Substitutions in a minibinder against a 2'-5' RNA ligase

The target is 2'-5' RNA ligase from Halobacteria, possibly a single domain of it.

Target sequence: MTVIVGPTLPDPYSDRVETVWDDLVAAFGIDRYVNPYPHVTLYALDDVSDLQTVEDVVRDVAANHEPVPVHTDGIGVFPQNAVWLPVARSPELAALHRDVVAAVGDLGDAPVPFYDPARWFPHVGFALGLEDELTGEIVTYLLNYDFAWSFEFETIAITRPPEEGDEHELVAAVEL

Starting binder sequence: SREALIKELKELIKQYNKLKWRSEALKARFEELQEELPKAGGERREEIIKIMKAAIKLRGRIARKRERRVQKMKKVLEKL

The two are predicted to dock like this:
């Protein structure tokens, strides 16, 4: 089974991201959108056989961290036509990321290399699976928003894709 | 505990209301596009149809999420 580990955005920033998702549907007809909870992915694991151990090690990591201050700004684009909100890689966020990857990295298969501490671009997803022309239009549209936000990550979510429907299952919410 | 259940209920109500507002915003956009559709031609018409289809799909997902919150609220109220 696939498992995603990452902090969630607090209100009102969670609401702001969800508003952007809805605005993109309303403006462009995007049929596919990201995780139903605004978050930053620290790590994703394929072929997890022991979900309880994932929860236990994430709780152990969280016990050694304080709420993480973060700053956002700008608009990011990955080569696979994903558009996202950049999250600055503060020392505290980098430390949390490194510790989570070290704790969970052997509990499943690595899906992609860019969760490695040396390659990771922290981000909140806006849209993925886009055609090239639509990607440019969405980026231009998003220039009308203010994305310069400051807040703290206080909760790490462990989620998995649904068996049916489109809502990810919250397995655990771990406080920092 | 009773305090924990009340906190859970307040959070469920908040989530329900956020989902309601998202659905109403999509409905308003859908109605704007519905008014534009007979005036549109060519590529614009196909874009409008694409957006209207995606909005219906998203509102359907929101409706299912709202129903799940209602069922959770009922369970919490039974425990109080």

All structures here are predictions, and every effect on binding is computed from them rather than measured.

1. The substitution modeled here is p.Arg61Met, and it appears to impair binding relative to the starting design, which serves as the reference. Arg61, on the binder's second helix, lies against target Asp166 and forms a salt bridge with it. Methionine is long but uncharged, and the variant cannot be placed reliably on the target, so lost charge pairing is only a possible cause. Arg61 stays.

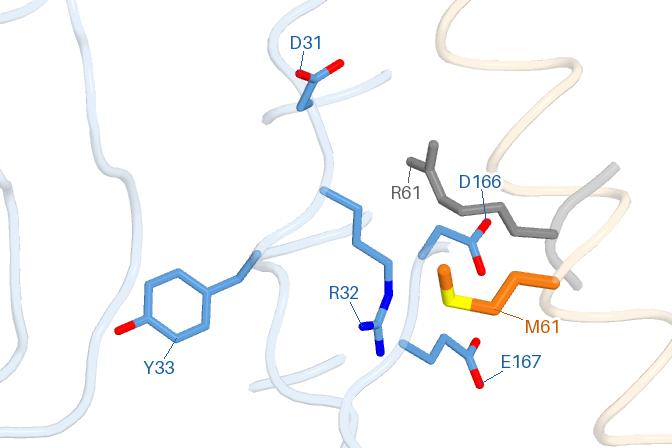
The p.Arg61Met site near target Asp31, Asp166 and Glu167, with the old side chain gray, the new one orange and target residues blue. These views use one predicted model apiece and draw its polar contacts as dashes; the description keeps to bonds found in a majority of the models.

2. Our calculations indicate that p.Ala25Arg strongly favors complex formation. Ala25, on the binder's first helix, has no consistent partner, whereas arginine reaches target Asp23 and forms a salt bridge, the likely source of the gain. Elsewhere, binder Arg68 settles against target Glu167, and binder Lys18 loses its packing with target Asp15. This variant becomes the reference.

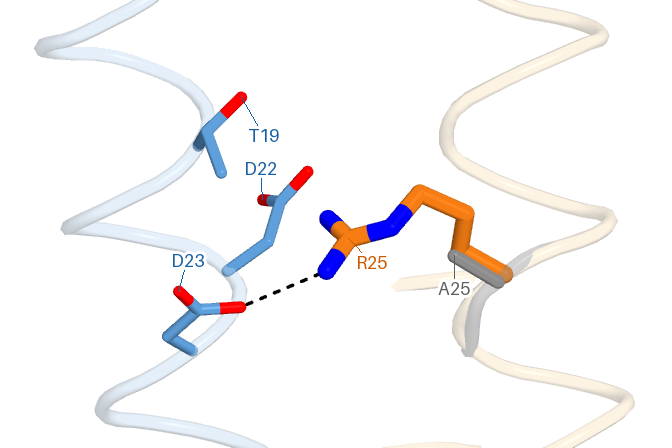
The p.Ala25Arg site with target Thr19, Asp22 and Asp23.

3. Introducing p.Ile51Ala is predicted to leave binding essentially intact. On the binder's second helix, Ile51 covers target Ala26, Ala27, Phe28 and Gly29, while alanine only grazes this area. Binder Arg29 loses its hydrogen bond to the target backbone, but binder Leu26 gains contact with target Asp22, which may partly compensate. The reference keeps isoleucine.

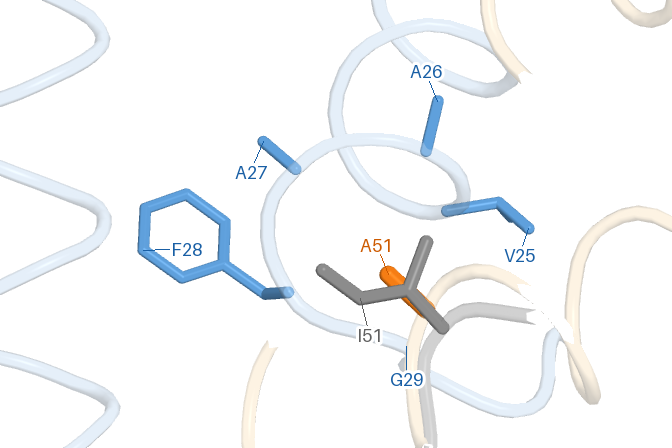
The p.Ile51Ala site with target residues Val25 through Gly29.

4. The p.Lys65Trp variant is expected to show stronger binding than the reference. Both side chains rest against target Glu167 from the binder's second helix, and the broad indole ring may cover this loop better. The modeled gain comes even though binder Arg61 loses its salt bridge and packing with target Asp166, and binder Arg68 its packing with Glu167. Tryptophan is carried forward.

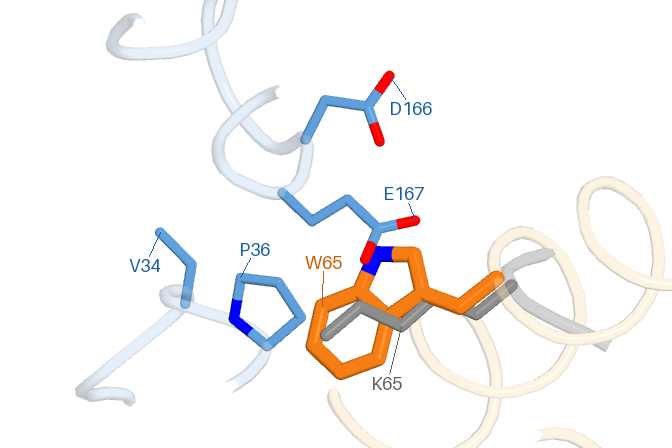
The p.Lys65Trp site with target Val34, Pro36, Asp166 and Glu167.

5. Modeled in this case is p.Ala55Ile, which appears to leave binding about the same. Either residue on the binder's second helix only brushes target Val25, so the added hydrophobic bulk seems to find little to bury. Binder Leu26 gains contact with target Asp22 without evident benefit, and Ala55 remains in the reference.

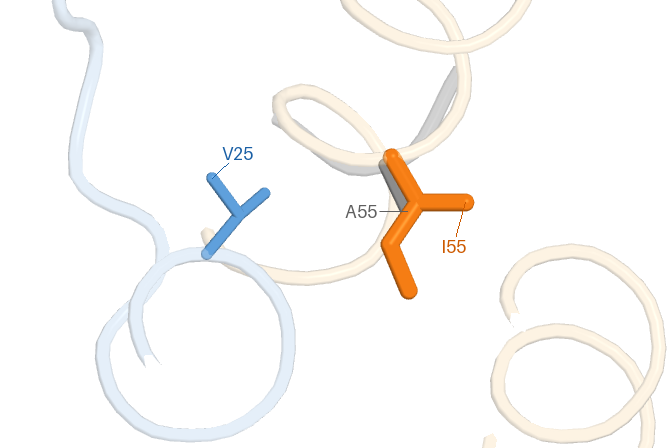
The p.Ala55Ile site with target Val25.

6. Calculations indicate that p.Ile51Trp strongly disfavors complex formation. In the reference, binder Ile51 fits against target Ala26, Ala27 and Gly29; with tryptophan, no dependable arrangement of the complex emerges. Since alanine is tolerated here, a reasonable inference is that the site accepts a smaller side chain but lacks room for a much larger one. The substitution is dropped.

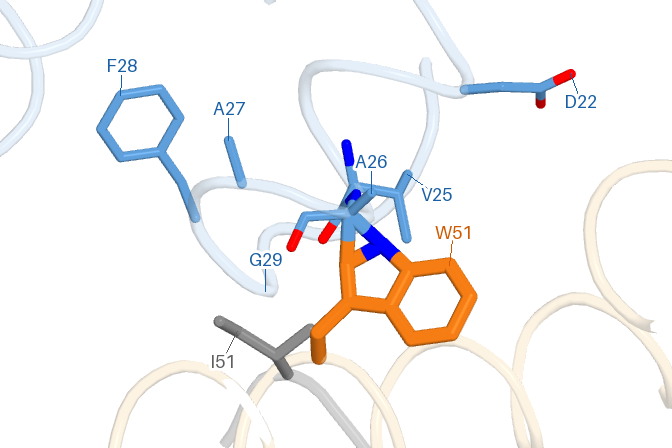
The p.Ile51Trp site with target Asp22 and Val25 through Gly29.

7. Introducing p.Lys50Tyr is expected to lower binding sharply. Lys50, on the binder's second helix, sits against target Gly29. The variant docks differently, its tyrosine hydrogen bonding to target Thr8 and touching target Thr155, Leu170 and Ala173. These contacts belong to another binding mode and add nothing to the original interface, so their presence is no sign of improvement. Lysine is retained.

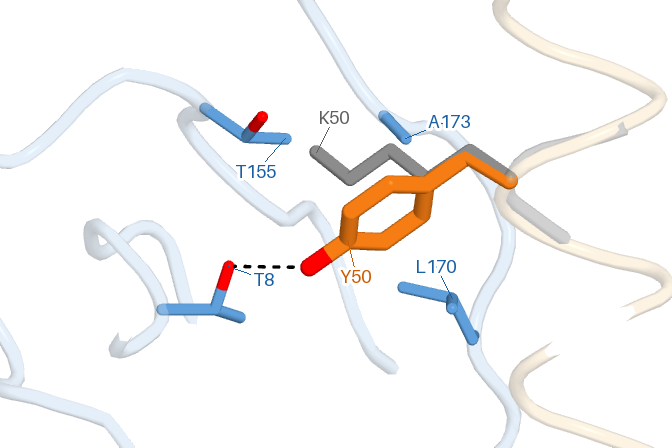
The p.Lys50Tyr site with target Thr8, Thr155, Leu170 and Ala173, the old binder superimposed on the new pose.

8. The p.Arg68Lys variant is predicted to bind on par with the reference. Arg68, on the binder's second helix, forms salt bridges with target Asp166 and Glu167, while the shorter lysine scarcely reaches Glu167. A positive charge near this acidic loop may be enough without close pairing. The reference is unchanged.

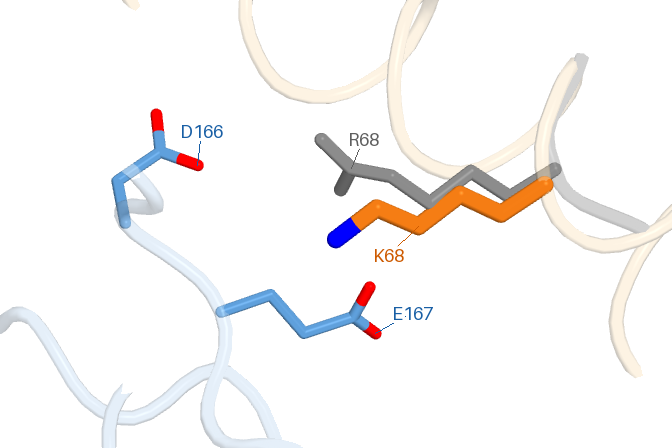
The p.Arg68Lys site with target Asp166 and Glu167.

9. The pair modeled here is p.Ala54Tyr + p.Arg61Asn, and it appears to impair binding severely. On the binder's second helix, Ala54 nestles against target Gly29, and Arg61 now only skims target Asp31 and Gly165. The variant has no reliable placement. Tyrosine may crowd a close approach, and asparagine removes a charge, but the two effects cannot be separated. Neither substitution is kept.

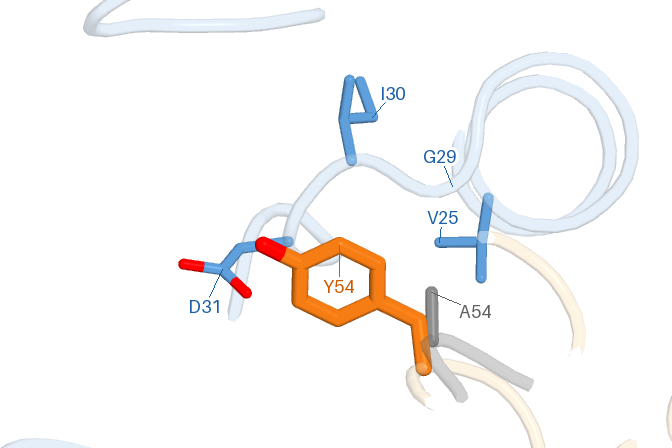
The p.Ala54Tyr site with target Val25, Gly29, Ile30 and Asp31.

10. Our calculations indicate that p.Arg61Met, now made in the reference carrying Arg25 and Trp65, strongly disfavors complex formation. The arginine has only glancing contact with target Asp31 and Gly165, and methionine holds no steady contact. So small a change does not explain the result, although longer-range attraction to the acidic surface could account for both methionine trials. Arginine again stays.

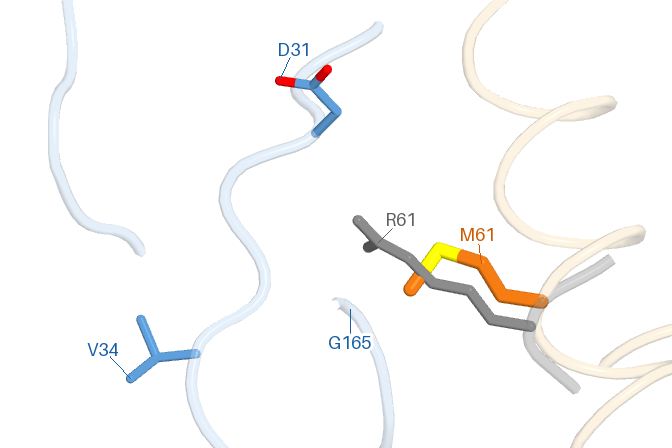
The p.Arg61Met site with target Asp31, Val34 and Gly165.

11. Introducing p.Lys14Arg + p.Ala55Arg is predicted to lower binding greatly. Position 14, on the binder's first helix, keeps its salt bridge to target Asp11. Binder Arg55 presses against target Ala26 and hydrogen bonds to its backbone, while binder Arg29 loses its own bond there and pairs with target Asp23. Binder Lys18 gains a bridge to target Glu18, and binder Lys50 leaves target Gly29. Competition for Ala26 is plausible, but neither substitution is tested alone, and both are discarded.

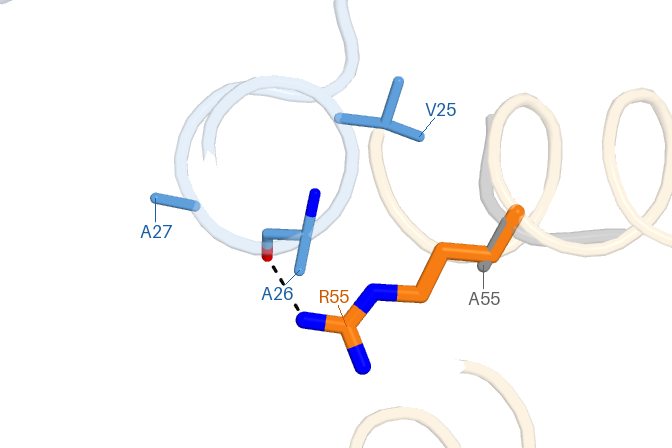
The p.Ala55Arg site with target Val25, Ala26 and Ala27.

12. The p.Trp21Ser variant is expected to bind about as well as the reference. Trp21, on the binder's first helix, makes only marginal contact with target Thr19, and serine makes none that persists, suggesting that the ring contributes little. Binder Arg25 gains a salt bridge to target Asp22, and binder Arg61 a hydrogen bond to the backbone of target Asp31. The reference stands.

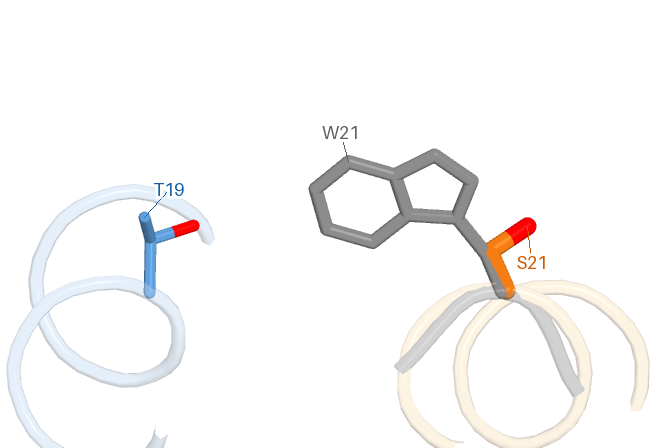
The p.Trp21Ser site with target Thr19.

13. What is modeled in this case is p.Arg29Ile + p.Trp65His, and it appears to weaken binding drastically. Arg29, on the binder's first helix, lies against target Ala26 and donates a hydrogen bond to its backbone, which an isoleucine side chain cannot do. Histidine offers target Glu167 a smaller ring than tryptophan. The complex is too uncertain to interpret, and either change could be responsible. Neither is adopted.

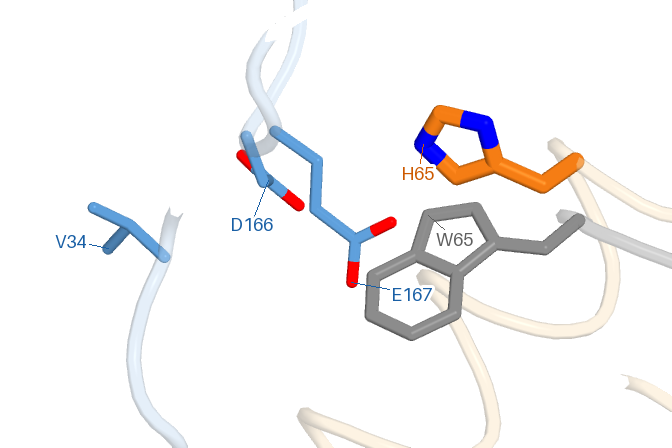
The p.Trp65His site with target Val34, Asp166 and Glu167.

14. By our calculations, p.Arg22Tyr heavily disfavors complex formation. Arg22, on the binder's first helix, lies against target Glu18 and Asp22 and forms salt bridges with both. With neutral tyrosine, the binder adopts another pose, in which the ring meets target Tyr141. The double charge pairing probably helps fix the binder's position, and arginine is kept.

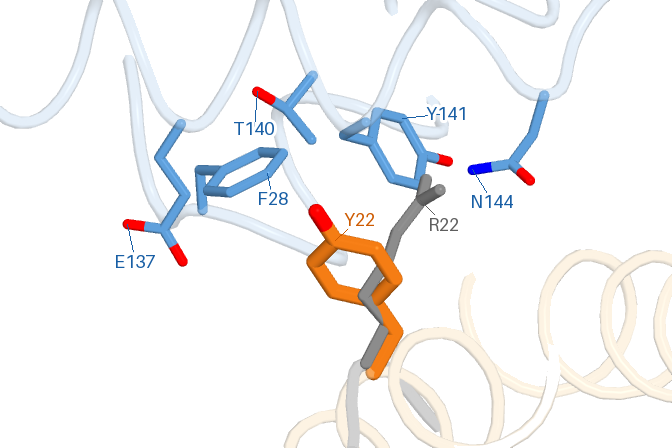
The p.Arg22Tyr site with target Phe28, Glu137 and Tyr141, the old binder superimposed on the new pose.

15. Introducing p.Ala54Val + p.Arg61Lys is expected to lower binding steeply. No trustworthy complex is obtained, although lysine preserves the positive charge near target Asp31. Branched valine may not fit where binder Ala54 meets target Gly29, but since every replacement of binder Arg61 also accompanies a predicted loss, the cause is unresolved. The reference keeps both original residues.

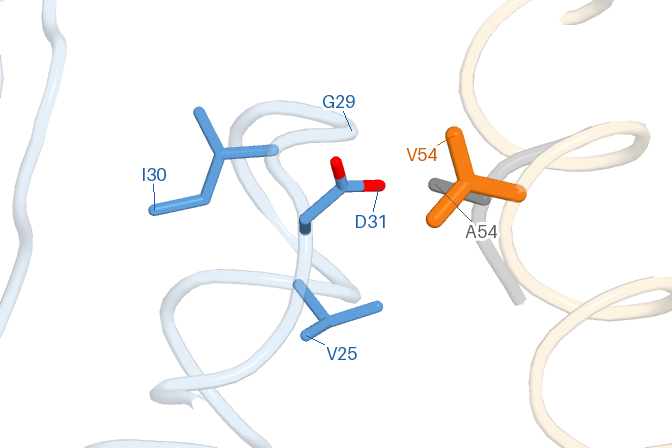
The p.Ala54Val site with target Val25, Gly29, Ile30 and Asp31.

16. The p.Lys50Thr variant is predicted to show far weaker binding than the reference. The binder shifts to a different pose, with threonine against target Ala173 instead of lysine against target Gly29. Small threonine and large tyrosine thus fare alike, which points to the lost positive charge more than to size. Lysine stays.

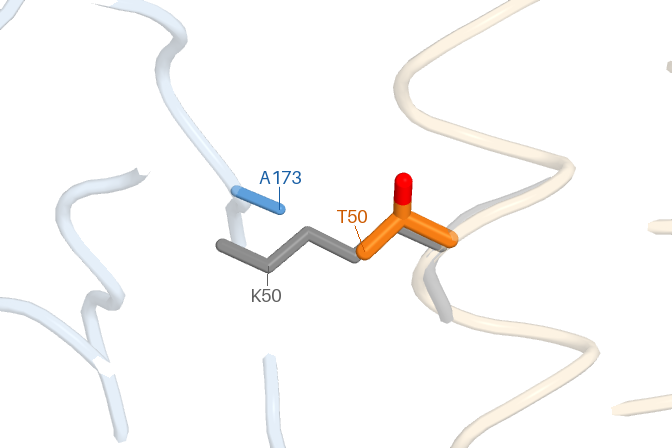
The p.Lys50Thr site with target Ala173, the old binder superimposed on the new pose.

17. Modeled here is p.Leu58Val + p.Ile62Phe, on the binder's second helix, and it appears to enhance binding. Valine preserves leucine's contact with target Val25, and phenylalanine lightly touches target Asp22, where isoleucine has no steady partner. Binder Leu26 also comes to rest on Val25, binder Lys18 switches its salt bridge from target Asp11 to Glu18, and binder Lys50 and Ile51 lose their packing with target Gly29. A better hydrophobic fit around Val25 may explain the gain, though neither substitution can be credited alone. Both enter the reference.

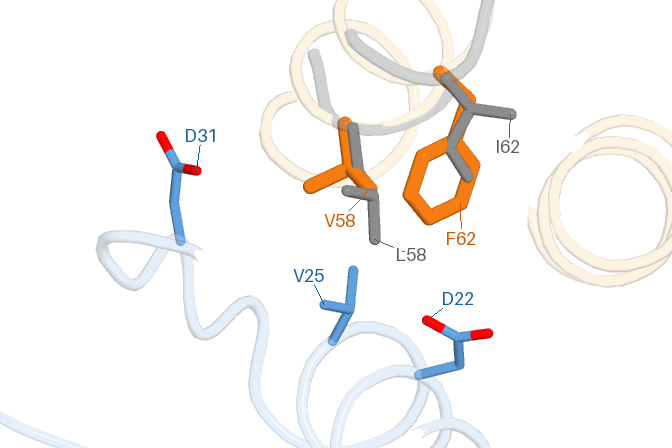
The p.Leu58Val + p.Ile62Phe sites with target Asp22, Val25 and Asp31.

18. Our calculations indicate that p.Lys14Met is roughly neutral toward complex formation. Binder Lys14 forms a salt bridge with target Asp11, while methionine makes no lasting contact. This bridge seems dispensable, as ion pairs exposed to water often are. The substitution is not carried forward.

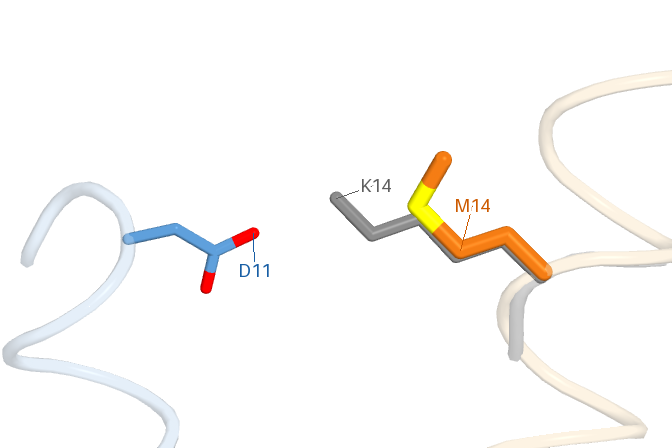
The p.Lys14Met site with target Asp11.

The best design overall is that of trial 17, carrying p.Ala25Arg + p.Leu58Val + p.Ile62Phe + p.Lys65Trp. Its interface is modeled with confidence, and its predicted binding is far better than that of the start.

Final binder sequence: SREALIKELKELIKQYNKLKWRSERLKARFEELQEELPKAGGERREEIIKIMKAAIKVRGRFARWRERRVQKMKKVLEKL

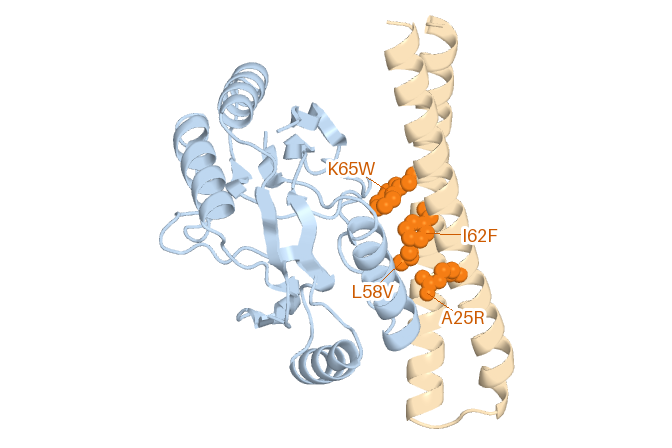
The whole final complex, with the target pale blue, the binder pale orange and side chains that differ from the start as orange spheres.

For this target, the predictions favor positive charges surrounding a compact hydrophobic patch. On the binder's first helix, they favor Arg22 for target Glu18 and Asp22, and Arg25 for target Asp23, supported by binder Lys18 at target Asp15 and Glu18 and binder Arg29 at the backbone of target Ala26. In the patch, binder Leu26 and Val58 meet target Val25, with binder Phe62 nearby, while binder Ile51 and Ala54 cover target Ala26 through Gly29. Binder Lys57 pairs with target Asp31. A large aromatic residue suits binder position 65, where tryptophan in the final model contacts target Val34, Pro36 and Glu167 and hydrogen bonds to Asp166, as binder Arg68 and Arg69 bridge to Glu167.

The predictions argue against removing the binder's charge at positions 22, 50 and 61, even where direct contact is sparse, and against a bulky ring at 51. Larger residues at 54 and arginine at 55 are suspect, though only from paired substitutions. Binder positions 14 and 21 appear permissive, and position 68 accepts either arginine or lysine.